Worked trials: editing an antibody against a DED domain-containing protein

A single glutamate stands out on this target. It is a charged residue at the end of a helix, beside a short loop, and the antibody reaches it from more than one of its own loops. Around it the surface is mixed: greasy isoleucines, leucines and a methionine on the helices, with acidic and polar residues close by. The target is a DED domain-containing protein from Bacilli, possibly one domain of a longer chain.

Target sequence: MANLKRNMIELVTDVKEGELVTKKYLTPPFIPLTVVYTAIDLISEIEKENKASEKDLIDKLIDFVAKDLYKEQFSKDELINGLHAPDAIGVLQAQIMFIAQGQQSDETKKFLEKKN

The binder is an antibody Fv, with a heavy chain (HC) and a light chain (LC), each numbered sequentially from its first residue.

Starting binder: VH: DVQLQESGPSLVKPSQTLSLTCSVTGDSVQLRSWSWIRKFPGNRLEYMGYVSFLGQAEYNPSLKSRISITRDTSKNQYYLDLNSVTTEDTATYYCANRQLSYWGQGTLVTVSA VL: DIVLTQSPATLSVTPGNSVSLSCRASQSVSKDLHWYQQKSHESPRLLIKYATELVSGIPSRFSGSGSGTDFTLSINSVETEDFGMYFCQQSREFPPTFGGGTKLEIK

Structure prediction before any mutation:
């Protein structure tokens, strides 16, 4: 079990002279099954809720990714401000897909190849 | 206010693919899950399937080999494709949210030679 | 699939009287049973969710009861705007299924 499956998220931390400064984070080296149950509960909650605003739904995704999945390696504010807005929801949803279905992003695979 | 609007052809020939679009306003296709339902002549309603907020679909087994439900989040639309139609597919088609609490107005599709 | 049987198929009523519509499931759906109204040339309108929960904006003359396999939609003092089709729908098992409907018409 030395190389357990992990996922990556890349957050913008600064923009200097028109260029992005980013930081890459990996999910913890061990993710207990309780995180999967938390993701399943979140999915069920979103599927049942038809009154929640779009903001409330986005906040639920943000909370899960920052708090439950990445274990506060970055704050909610760092996540909110570090995602490019047109891509943000898709990026957050891909993190849920990783936990629920074990699906690593191509960006994660490339990052892990370089790190090794 | 959430509004759903079906669009597409009203007449399709047998063996062709029935393709419908649902345009959503006042809510996000990306953030929610969305269904297709049809009503046959004689008032029989059939749930066809849904696409989840994660972009994955689940289909009524009665349609599984013929149906595809997809979305385009940039257009805030989702779609129904029903392959190899017959006259038995003549129905009013509705788009709706996953919870079936918001419905479009429905569009009648007639399958006829 | 879970079969929902609605009875009667047609129910004639004078406005002001009360009616009850029946929905029977082929197997238990617990409380996962919902009621819809559909008038001519309109889309279905959700009235009751989870057997008994009145949807916001629906008149209080509508009520639902039942659990398991036997469910009832009640309309106290029917108004002229209530005439149309009524459907039950289960969400216990995928795919969701609908009853064949009850037509409520003026006597």
């Amino acid at each position: 079990m030395a190389n357990l499956k992990r996922n990556m998220i890349e957050l913008v931390t600064d923009v200097k002279e028109g260029e992005l400064v980013t930081k890459k984070y990996l999910t913890p080296p061990f993710i207990p099954l309780t995180v999967v149950y938390t993701a399943i509960d979140l999915i069920s909650e979103i599927e049942k809720e038809n009154k929640a605003s779009e903001k409330d739904l986005i906040d639920k995704l943000i909370d899960f990714v920052a708090k439950d999945l990445y274990k506060e390696q970055f704050s909610k504010d760092e996540l909110i401000n570090g995602l490019h807005a047109p891509d943000a929801i898709g990026v957050l949803q891909a993190q849920i897909m990783f936990i629920a279905q074990g699906q690593q992003s191509d960006e994660t695979k490339k990052f892990l190849e370089k790190k090794n | 206010d959430v509004q759903l609007q079906e669009s597409g052809p009203s007449l399709v020939k047998p063996s062709q693919t029935l393709s419908l679009t649902c345009s959503v306003t006042g809510d996000s296709v990306q953030l929610r899950s969305w269904s297709w339902i049809r009503k046959f002549p004689g008032n029989r309603l059939e749930y066809m399937g849904y696409v989840s907020f994660l972009g994955q679909a689940e289909y009524n087994p009665s349609l599984k080999s013929r149906i595809s439900i997809t979305r385009d989040t940039s257009k805030n639309q989702y779609y129904l494709d029903l392959n190899s139609v017959t006259t038995e597919d003549t129905a009013t088609y509705y788009c709706a949210n996953r919870q079936l609490s918001y419905w479009g107005q429905g569009t009648l599709v007639t399958v006829s030679a | 699939d879970i079969v929902l049987t609605q009875s009667p198929a047609t129910l004639s009523v004078t406005p002001g009287n009360s009616v009850s519509l029946s929905c029977r499931a082929s197997q238990s759906v617990s409380k996962d049973l919902h009621w819809y109204q559909q008038k001519s040339h309109e889309s279905p309108r959700l009235l009751i969710k989870y057997a008994t929960e009145l949807v916001s904006g629906i008149p209080s003359r509508f009520s639902g009861s039942g659990s398991g396999t036997d469910f009832t939609l009640s309309i106290n003092s029917v108004e002229t705007e209530d005439f149309g089709m009524y459907f039950c729908q289960q969400s216990r098992e995928f795919p969701p299924t609908f009853g064949g409907g009850t037509k409520l018409e003026i006597k």

The distinctive residue is Glu47. Binder residues are always marked HC or LC; residues without a mark belong to the target. Structures and outcomes alike are computed, not measured: each effect comes from comparing modelled complexes. Each trial edits the baseline, meaning the best design so far, and the baseline changes only when a trial is predicted to improve on it.

1. HC Gln30 lies in CDR-H1. Is Q30T likely to strengthen binding?
Result: No, it probably weakens it, and the baseline stays. HC Gln30 packs on Ile89, and its backbone hydrogen-bonds to Gln93. HC Thr30 is modelled with both contacts intact, so the contacts alone do not explain the loss. Threonine is the smaller side chain, and it may simply cover less of the surface.

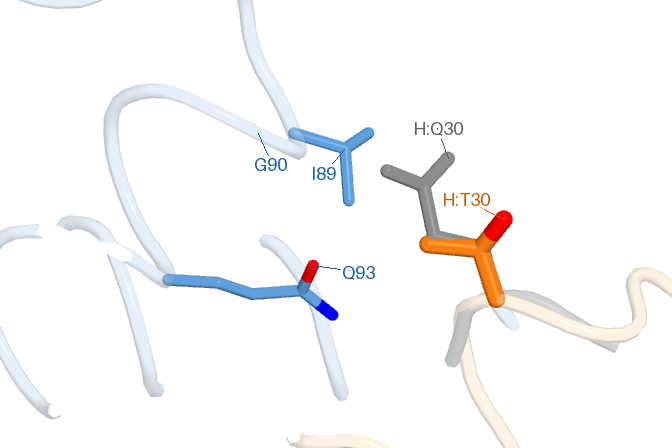
Close-up of HC Q30T with target residues Ile89, Gly90 and Gln93; the old side chain is gray, the new one orange and the target's residues blue. Each close-up shows one of several predicted models, with close polar atoms joined by dashes; some don't hold up in repeat predictions, and the text doesn't count them.

2. HC Ser101 lies in CDR-H3. Would the S101Y variant bind the target weaker than the baseline, or stronger?
Result: Probably neither; the two look roughly equal, and the baseline is kept. HC Ser101 hydrogen-bonds to Asn50. HC Tyr101 loses that bond but packs on Asn50 and Lys51, while HC Asn97 picks up a hydrogen bond to Asn50. A plausible reading is that the new contacts make up for the lost one.

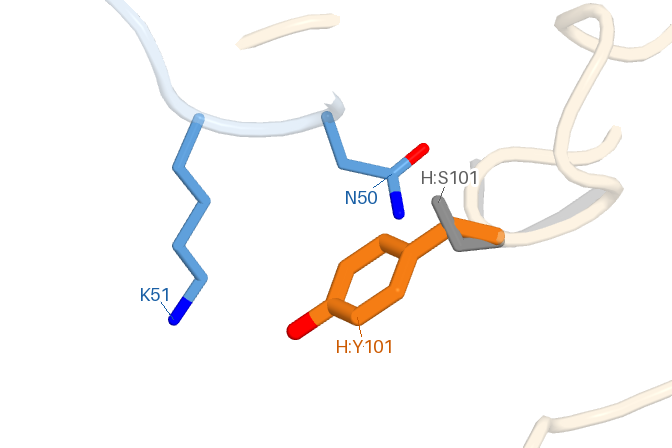
Close-up of HC S101Y with target residues Asn50 and Lys51.

3. This trial joins Q30T in CDR-H1 to F53G in CDR-H2, both on HC. Classify the double variant as affinity-enhancing, affinity-reducing, or neutral toward the target.
Result: Affinity-reducing by prediction, and by a large margin; the baseline stands. HC Phe53 packs on Ile43, Ile46 and Glu47, and its backbone hydrogen-bonds to Gln93. The model places neither new residue with confidence, so there are no new contacts to compare. Q30T alone costs less than this pair, which suggests that F53G adds to the damage, perhaps because glycine has no side chain to cover the isoleucines.

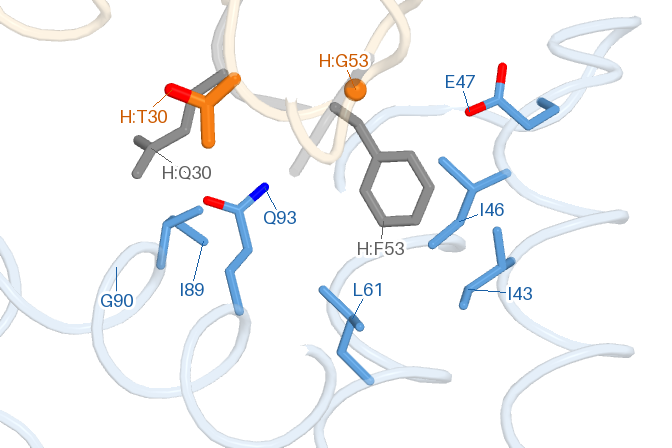
Close-up of HC F53G and Q30T with target residues including Ile43, Ile46, Glu47, Ile89 and Gln93.

4. HC Leu31 lies in CDR-H1. Might the L31M variant be expected to bind the target more poorly?
Result: Yes, poorer binding is expected, so the edit is not carried forward. HC Leu31 packs on Glu54, Leu57, Ile58 and Ile89, and HC Met31 keeps all four. The modelled losses fall elsewhere: HC Phe53 no longer packs on Glu47, nor HC Leu54 on Ile43. Methionine is longer and more flexible than leucine, and it may fit this spot less neatly.

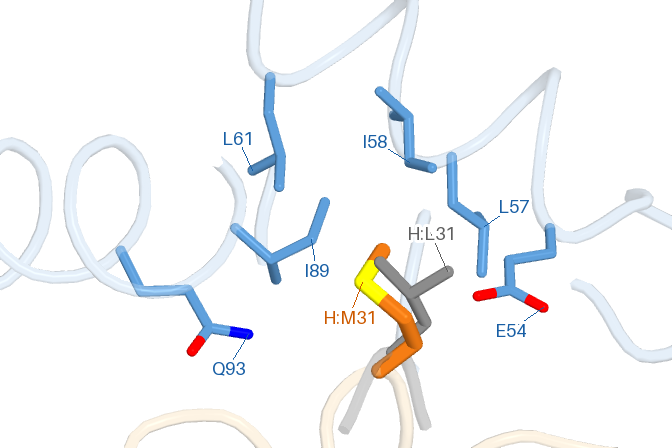
Close-up of HC L31M with target residues including Glu54, Leu57, Ile58 and Ile89.

5. Two CDR-H2 edits on HC come together here, S52K and L54V. Is the pair likely to strengthen binding?
Result: No, it probably weakens it severely, and the baseline is unchanged. HC Ser52 makes only slight contact with Glu47, whereas HC Leu54 packs on Ile43, Gln93, Ile96 and Met97. Neither replacement gets a reliable position in the model. Valine is smaller than leucine and may fill the greasy surface less well, but the trial cannot divide the loss between the two edits.

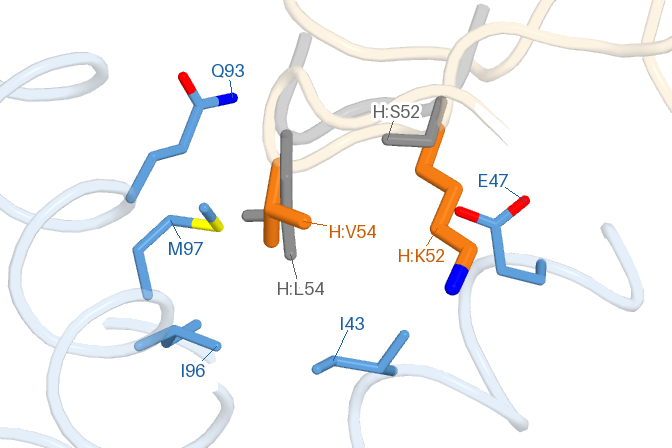
Close-up of HC L54V and S52K with target residues Ile43, Glu47, Gln93, Ile96 and Met97.

6. HC Phe53, in CDR-H2, is now edited alone. Would the F53Y variant bind the target weaker than the baseline, or stronger?
Result: Weaker, most likely, and by a wide margin; the baseline remains. HC Phe53 packs on Ile43, Ile46 and Glu47, with a backbone hydrogen bond to Gln93. The model is unsure where HC Tyr53 goes, so its contacts cannot be read. Tyrosine keeps the aromatic ring but adds a polar hydroxyl, which may sit badly beside two isoleucines.

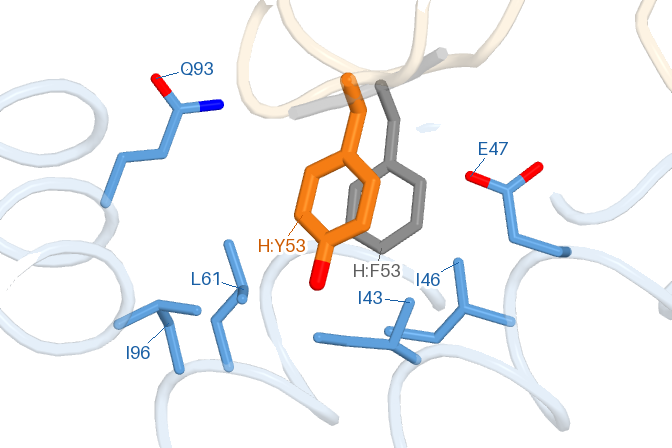
Close-up of HC F53Y with target residues including Ile43, Ile46, Glu47 and Gln93.

7. HC Asp27 lies in CDR-H1. Classify the D27H variant as affinity-enhancing, affinity-reducing, or neutral toward the target.
Result: Affinity-enhancing by prediction, and HC His27 joins the baseline. HC Asp27 sits close to Glu54, so two negative charges face each other. HC His27 makes only light contact with Asn50 and Glu54. The likely gain is therefore the removal of a repulsion, not the addition of a strong new contact.

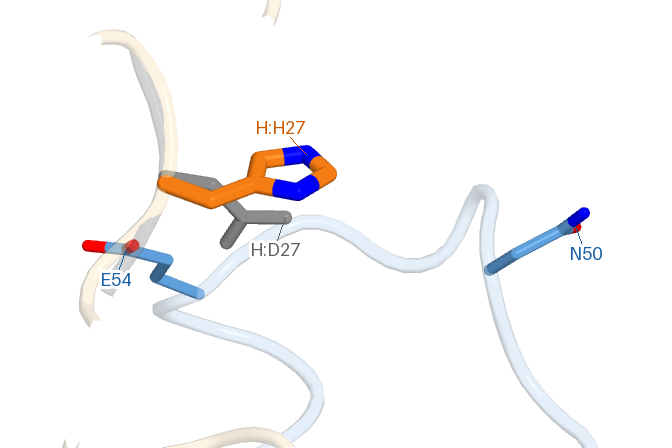
Close-up of HC D27H with target residues Asn50 and Glu54.

8. With HC His27 in place, Q30N in CDR-H1 and S101N in CDR-H3 are made together on HC. Might this variant be expected to bind the target more poorly?
Result: Yes, poorer binding is expected, and neither edit is kept. HC Asn30 holds the backbone hydrogen bond to Gln93 but loses the packing on Ile89. HC Asn101 gives up the hydrogen bond to Asn50 and only grazes that residue. HC Ser28 gains a hydrogen bond to Glu54, evidently not enough to compensate. Asparagine is shorter than glutamine, which may explain the lost packing, though the two edits' shares remain unknown.

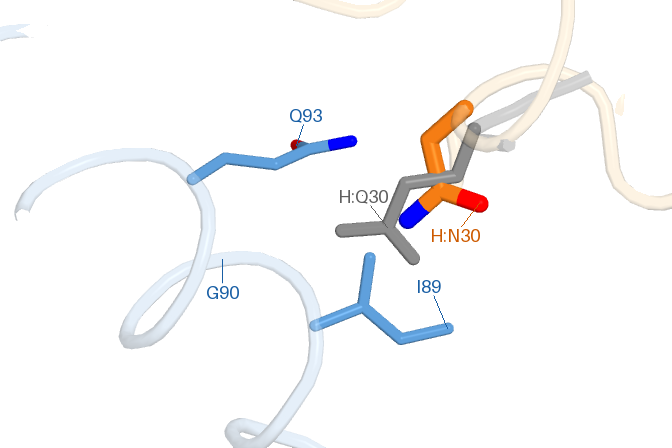
Close-up of HC Q30N with target residues Ile89, Gly90 and Gln93.

9. The next pair on HC is Q30Y in CDR-H1 and R98K in CDR-H3. Is it likely to strengthen binding?
Result: No, it probably weakens it, and the baseline stays. On paper the contacts improve. HC Tyr30 keeps the packing on Ile89 and the backbone bond to Gln93, then adds packing on Gly90 and a hydrogen bond to its backbone. HC Lys98 keeps the salt bridge that HC Arg98 makes with Glu47 and packs on it too. The contacts do not explain the predicted loss, and neither edit can be singled out for it.

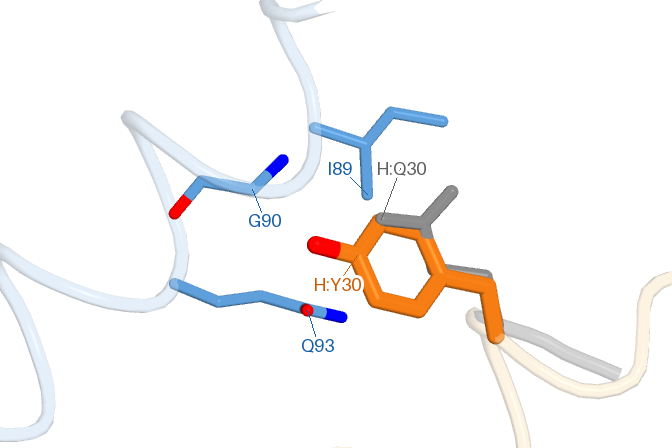
Close-up of HC Q30Y with target residues Ile89, Gly90 and Gln93.

10. Q56Y in CDR-H2 and Q99T in CDR-H3 are paired on HC. Would this variant bind the target weaker than the baseline, or stronger?
Result: Stronger, most likely, and both edits enter the baseline. HC Tyr56 keeps the packing on Met97 but loses the hydrogen bond to Gln101. HC Thr99 exchanges a hydrogen bond to the backbone of Glu47 for one to Asn50, still packing on Lys48 and Asn50. HC Asn97 also gains a hydrogen bond to Asn50. Better polar contact with Asn50 may be the reason, but the two edits are not tested apart.

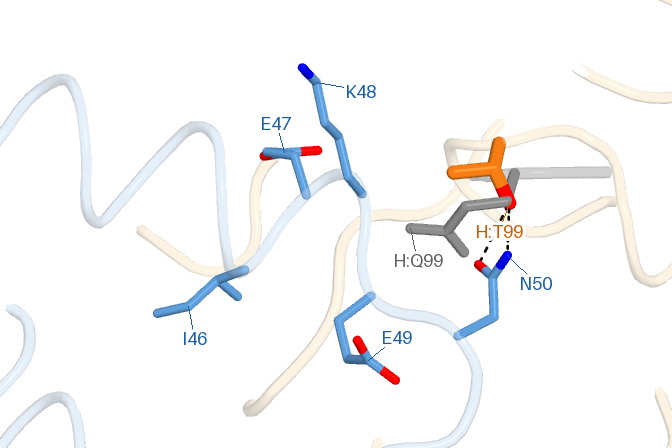
Close-up of HC Q99T with target residues Ile46, Glu47, Lys48, Glu49 and Asn50.

11. HC Arg98 lies in CDR-H3. Classify the R98F variant as affinity-enhancing, affinity-reducing, or neutral toward the target.
Result: Affinity-enhancing by prediction, and HC Phe98 is carried forward. HC Arg98 packs on Glu47 and forms a salt bridge with it. HC Phe98 keeps the packing and gives up the salt bridge. Losing a pairing of opposite charges would not normally suggest a gain; perhaps a bulky aromatic ring suits this spot better than a charged chain.

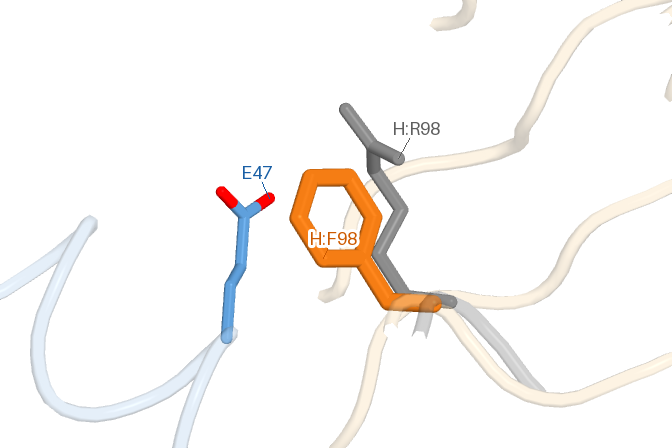
Close-up of HC R98F with target residue Glu47.

12. R32H in CDR-H1 and F53Y in CDR-H2 are combined on HC. Might this variant be expected to bind the target more poorly?
Result: Yes, much poorer binding is expected, and the baseline is retained. HC Arg32 hydrogen-bonds to the backbone of Glu49 and Ala52 and packs on Leu57. HC His32 only brushes Glu49, Glu54 and Leu57. HC Tyr53 keeps every contact of HC Phe53, while HC Ser33 stops packing on Glu47. The shorter histidine may fail to reach what arginine reaches, but F53Y is also predicted to be harmful alone, so the blame cannot be divided.

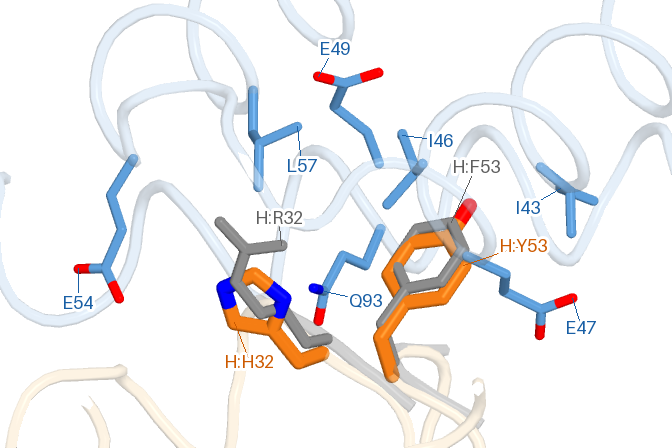
Close-up of HC F53Y and R32H with target residues including Ile43, Ile46, Glu47, Glu49 and Leu57.

13. F53L in CDR-H2 and F98S in CDR-H3 are made together on HC. Is the pair likely to strengthen binding?
Result: No, it probably weakens it greatly, and neither edit is kept. HC Leu53 still packs on Ile43, Ile46 and Glu47 and keeps its backbone bond to Gln93, but no longer packs on Gln93. HC Ser98 replaces packing on Glu47 with a hydrogen bond to its backbone. HC Tyr102 gains packing on Asn50, while HC Leu54 loses Met97 and HC Thr99 loses Lys48. Two aromatic rings disappear at once, a likely but undivided cause.

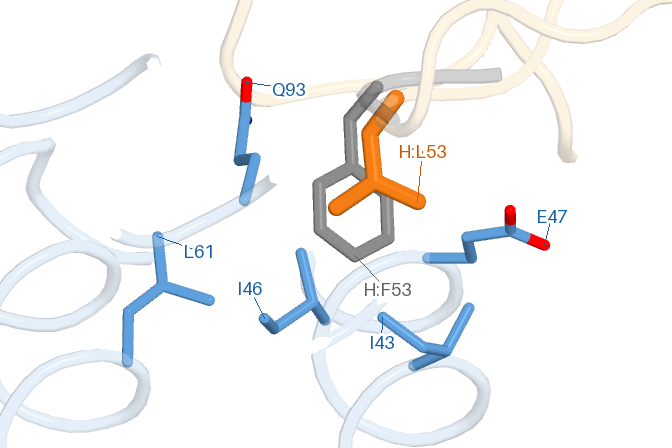
Close-up of HC F53L with target residues including Ile43, Ile46, Glu47 and Gln93.

14. HC Arg32, in CDR-H1, is edited alone. Would the R32L variant bind the target weaker than the baseline, or stronger?
Result: Weaker, most likely, and by a large margin; the baseline holds. HC Leu32 keeps the packing on Leu57 but loses the hydrogen bonds to the backbone of Glu49 and Ala52. Some contacts appear nearby: HC His27 hydrogen-bonds to the backbone of Ala52 and packs on Glu54, and HC Leu31 packs on Leu57. They do not rescue the prediction, probably because leucine's side chain cannot hydrogen-bond at all.

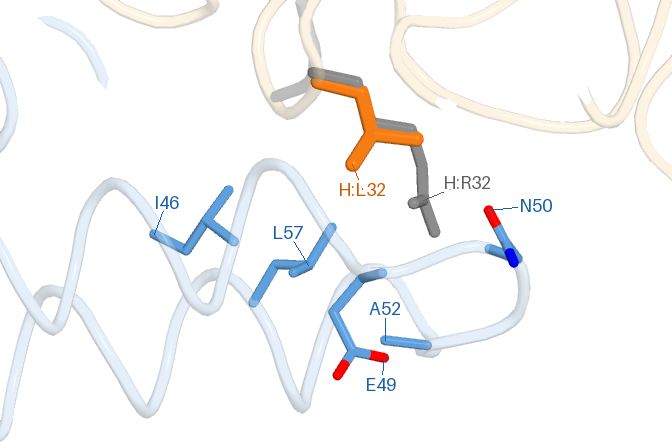
Close-up of HC R32L with target residues Ile46, Glu49, Asn50, Ala52 and Leu57.

15. Attention moves to the light chain, where LC Tyr50 lies in CDR-L2. Classify the Y50L variant as affinity-enhancing, affinity-reducing, or neutral toward the target.
Result: Neutral by prediction, so the baseline does not change. LC Tyr50 makes only marginal contact with Lys48, and LC Leu50 has no lasting contact with the target. With so little to lose, a small effect is unsurprising.

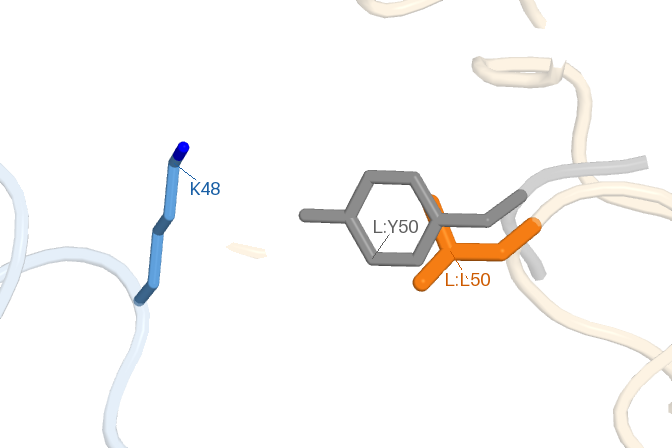
Close-up of LC Y50L with target residue Lys48.

16. HC Ser28 lies in CDR-H1. Might the S28R variant be expected to bind the target more poorly?
Result: No; binding should be similar, and the baseline is kept. The backbone hydrogen bond to Glu54 survives, and HC Arg28 adds a salt bridge with Glu54 and packing on Ile89. HC Arg32 also gains a salt bridge with Glu49, along with packing on it, and a hydrogen bond to the backbone of Ile46. Against this, HC Asn97 loses its hydrogen bond to Asn50, and HC Thr99 its packing there. The new charge pairing may be offset by those losses.

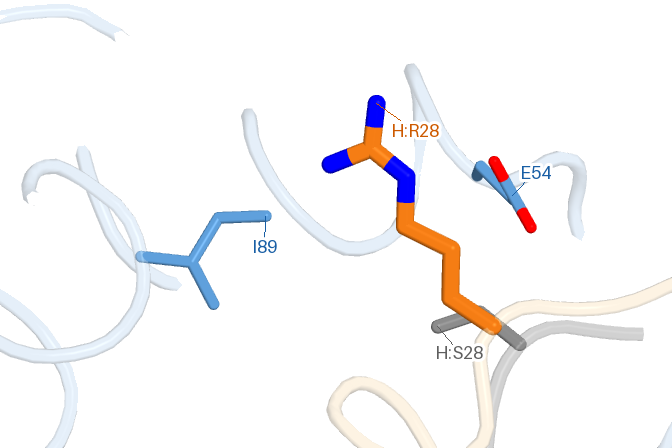
Close-up of HC S28R with target residues Glu54 and Ile89.

17. S28H in CDR-H1 and F53H in CDR-H2 are paired on HC. Is this variant likely to strengthen binding?
Result: No, it probably weakens it severely, and the baseline stays. The model finds no dependable position for either histidine, so the contacts offer no explanation. At position 53, histidine is a more polar ring than phenylalanine and may suit the isoleucines poorly. That fits the earlier trials there, though S28H is not tested alone.

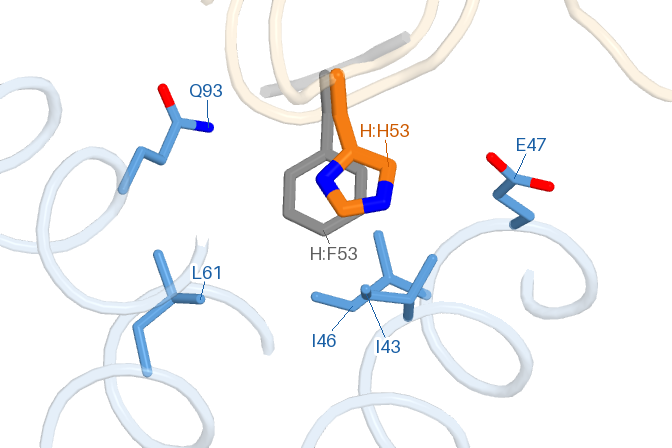
Close-up of HC F53H with target residues including Ile43, Ile46, Glu47 and Gln93.

The best design is therefore the baseline set in trial 11, carrying HC D27H, Q56Y, Q99T and R98F. It is predicted to bind far better than the starting antibody, though whether it binds in reality is unknown.

Final binder: VH: DVQLQESGPSLVKPSQTLSLTCSVTGHSVQLRSWSWIRKFPGNRLEYMGYVSFLGYAEYNPSLKSRISITRDTSKNQYYLDLNSVTTEDTATYYCANFTLSYWGQGTLVTVSA VL: DIVLTQSPATLSVTPGNSVSLSCRASQSVSKDLHWYQQKSHESPRLLIKYATELVSGIPSRFSGSGSGTDFTLSINSVETEDFGMYFCQQSREFPPTFGGGTKLEIK

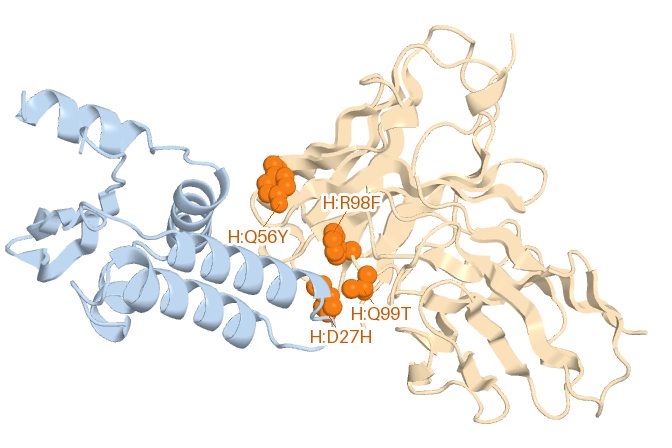
The whole final complex, with the target pale blue, the binder pale orange, and the side chains that differ from the start shown as orange spheres.

What this target wants from a binder

The predictions favor a heavy chain that covers the greasy helices while meeting the polar loop with hydrogen bonds. HC position 53 wants phenylalanine: tyrosine alone is predicted to be far worse, and glycine, leucine and histidine all appear in pairs that fare as badly. HC position 32 wants arginine, whose side chain hydrogen-bonds to the backbone of Glu49 and Ala52; leucine alone forfeits this at a large predicted cost.

HC position 31 favors leucine over methionine. HC position 30 favors glutamine: threonine alone is predicted to be worse, and asparagine and tyrosine do no better within pairs. Leucine at HC position 54 covers Ile43, Gln93, Ile96 and Met97, and is best kept, though valine is tested only alongside another edit.

Near Glu54, the predictions advise against a negative charge at HC position 27. A positive charge at HC position 28 brings no predicted gain, even with a salt bridge. Beside Glu47, phenylalanine is preferred to arginine at HC position 98, so a charge pair is not always the better choice. Tyrosine at HC 56 and threonine at HC 99 are favored as a pair, with their separate merits unresolved.

HC position 101 tolerates tyrosine in place of serine, and LC position 50 tolerates leucine, so neither looks like a strong lever. The broader lesson is to judge an edit by more than its contact list: several variants here keep or even gain contacts and are still predicted to bind worse.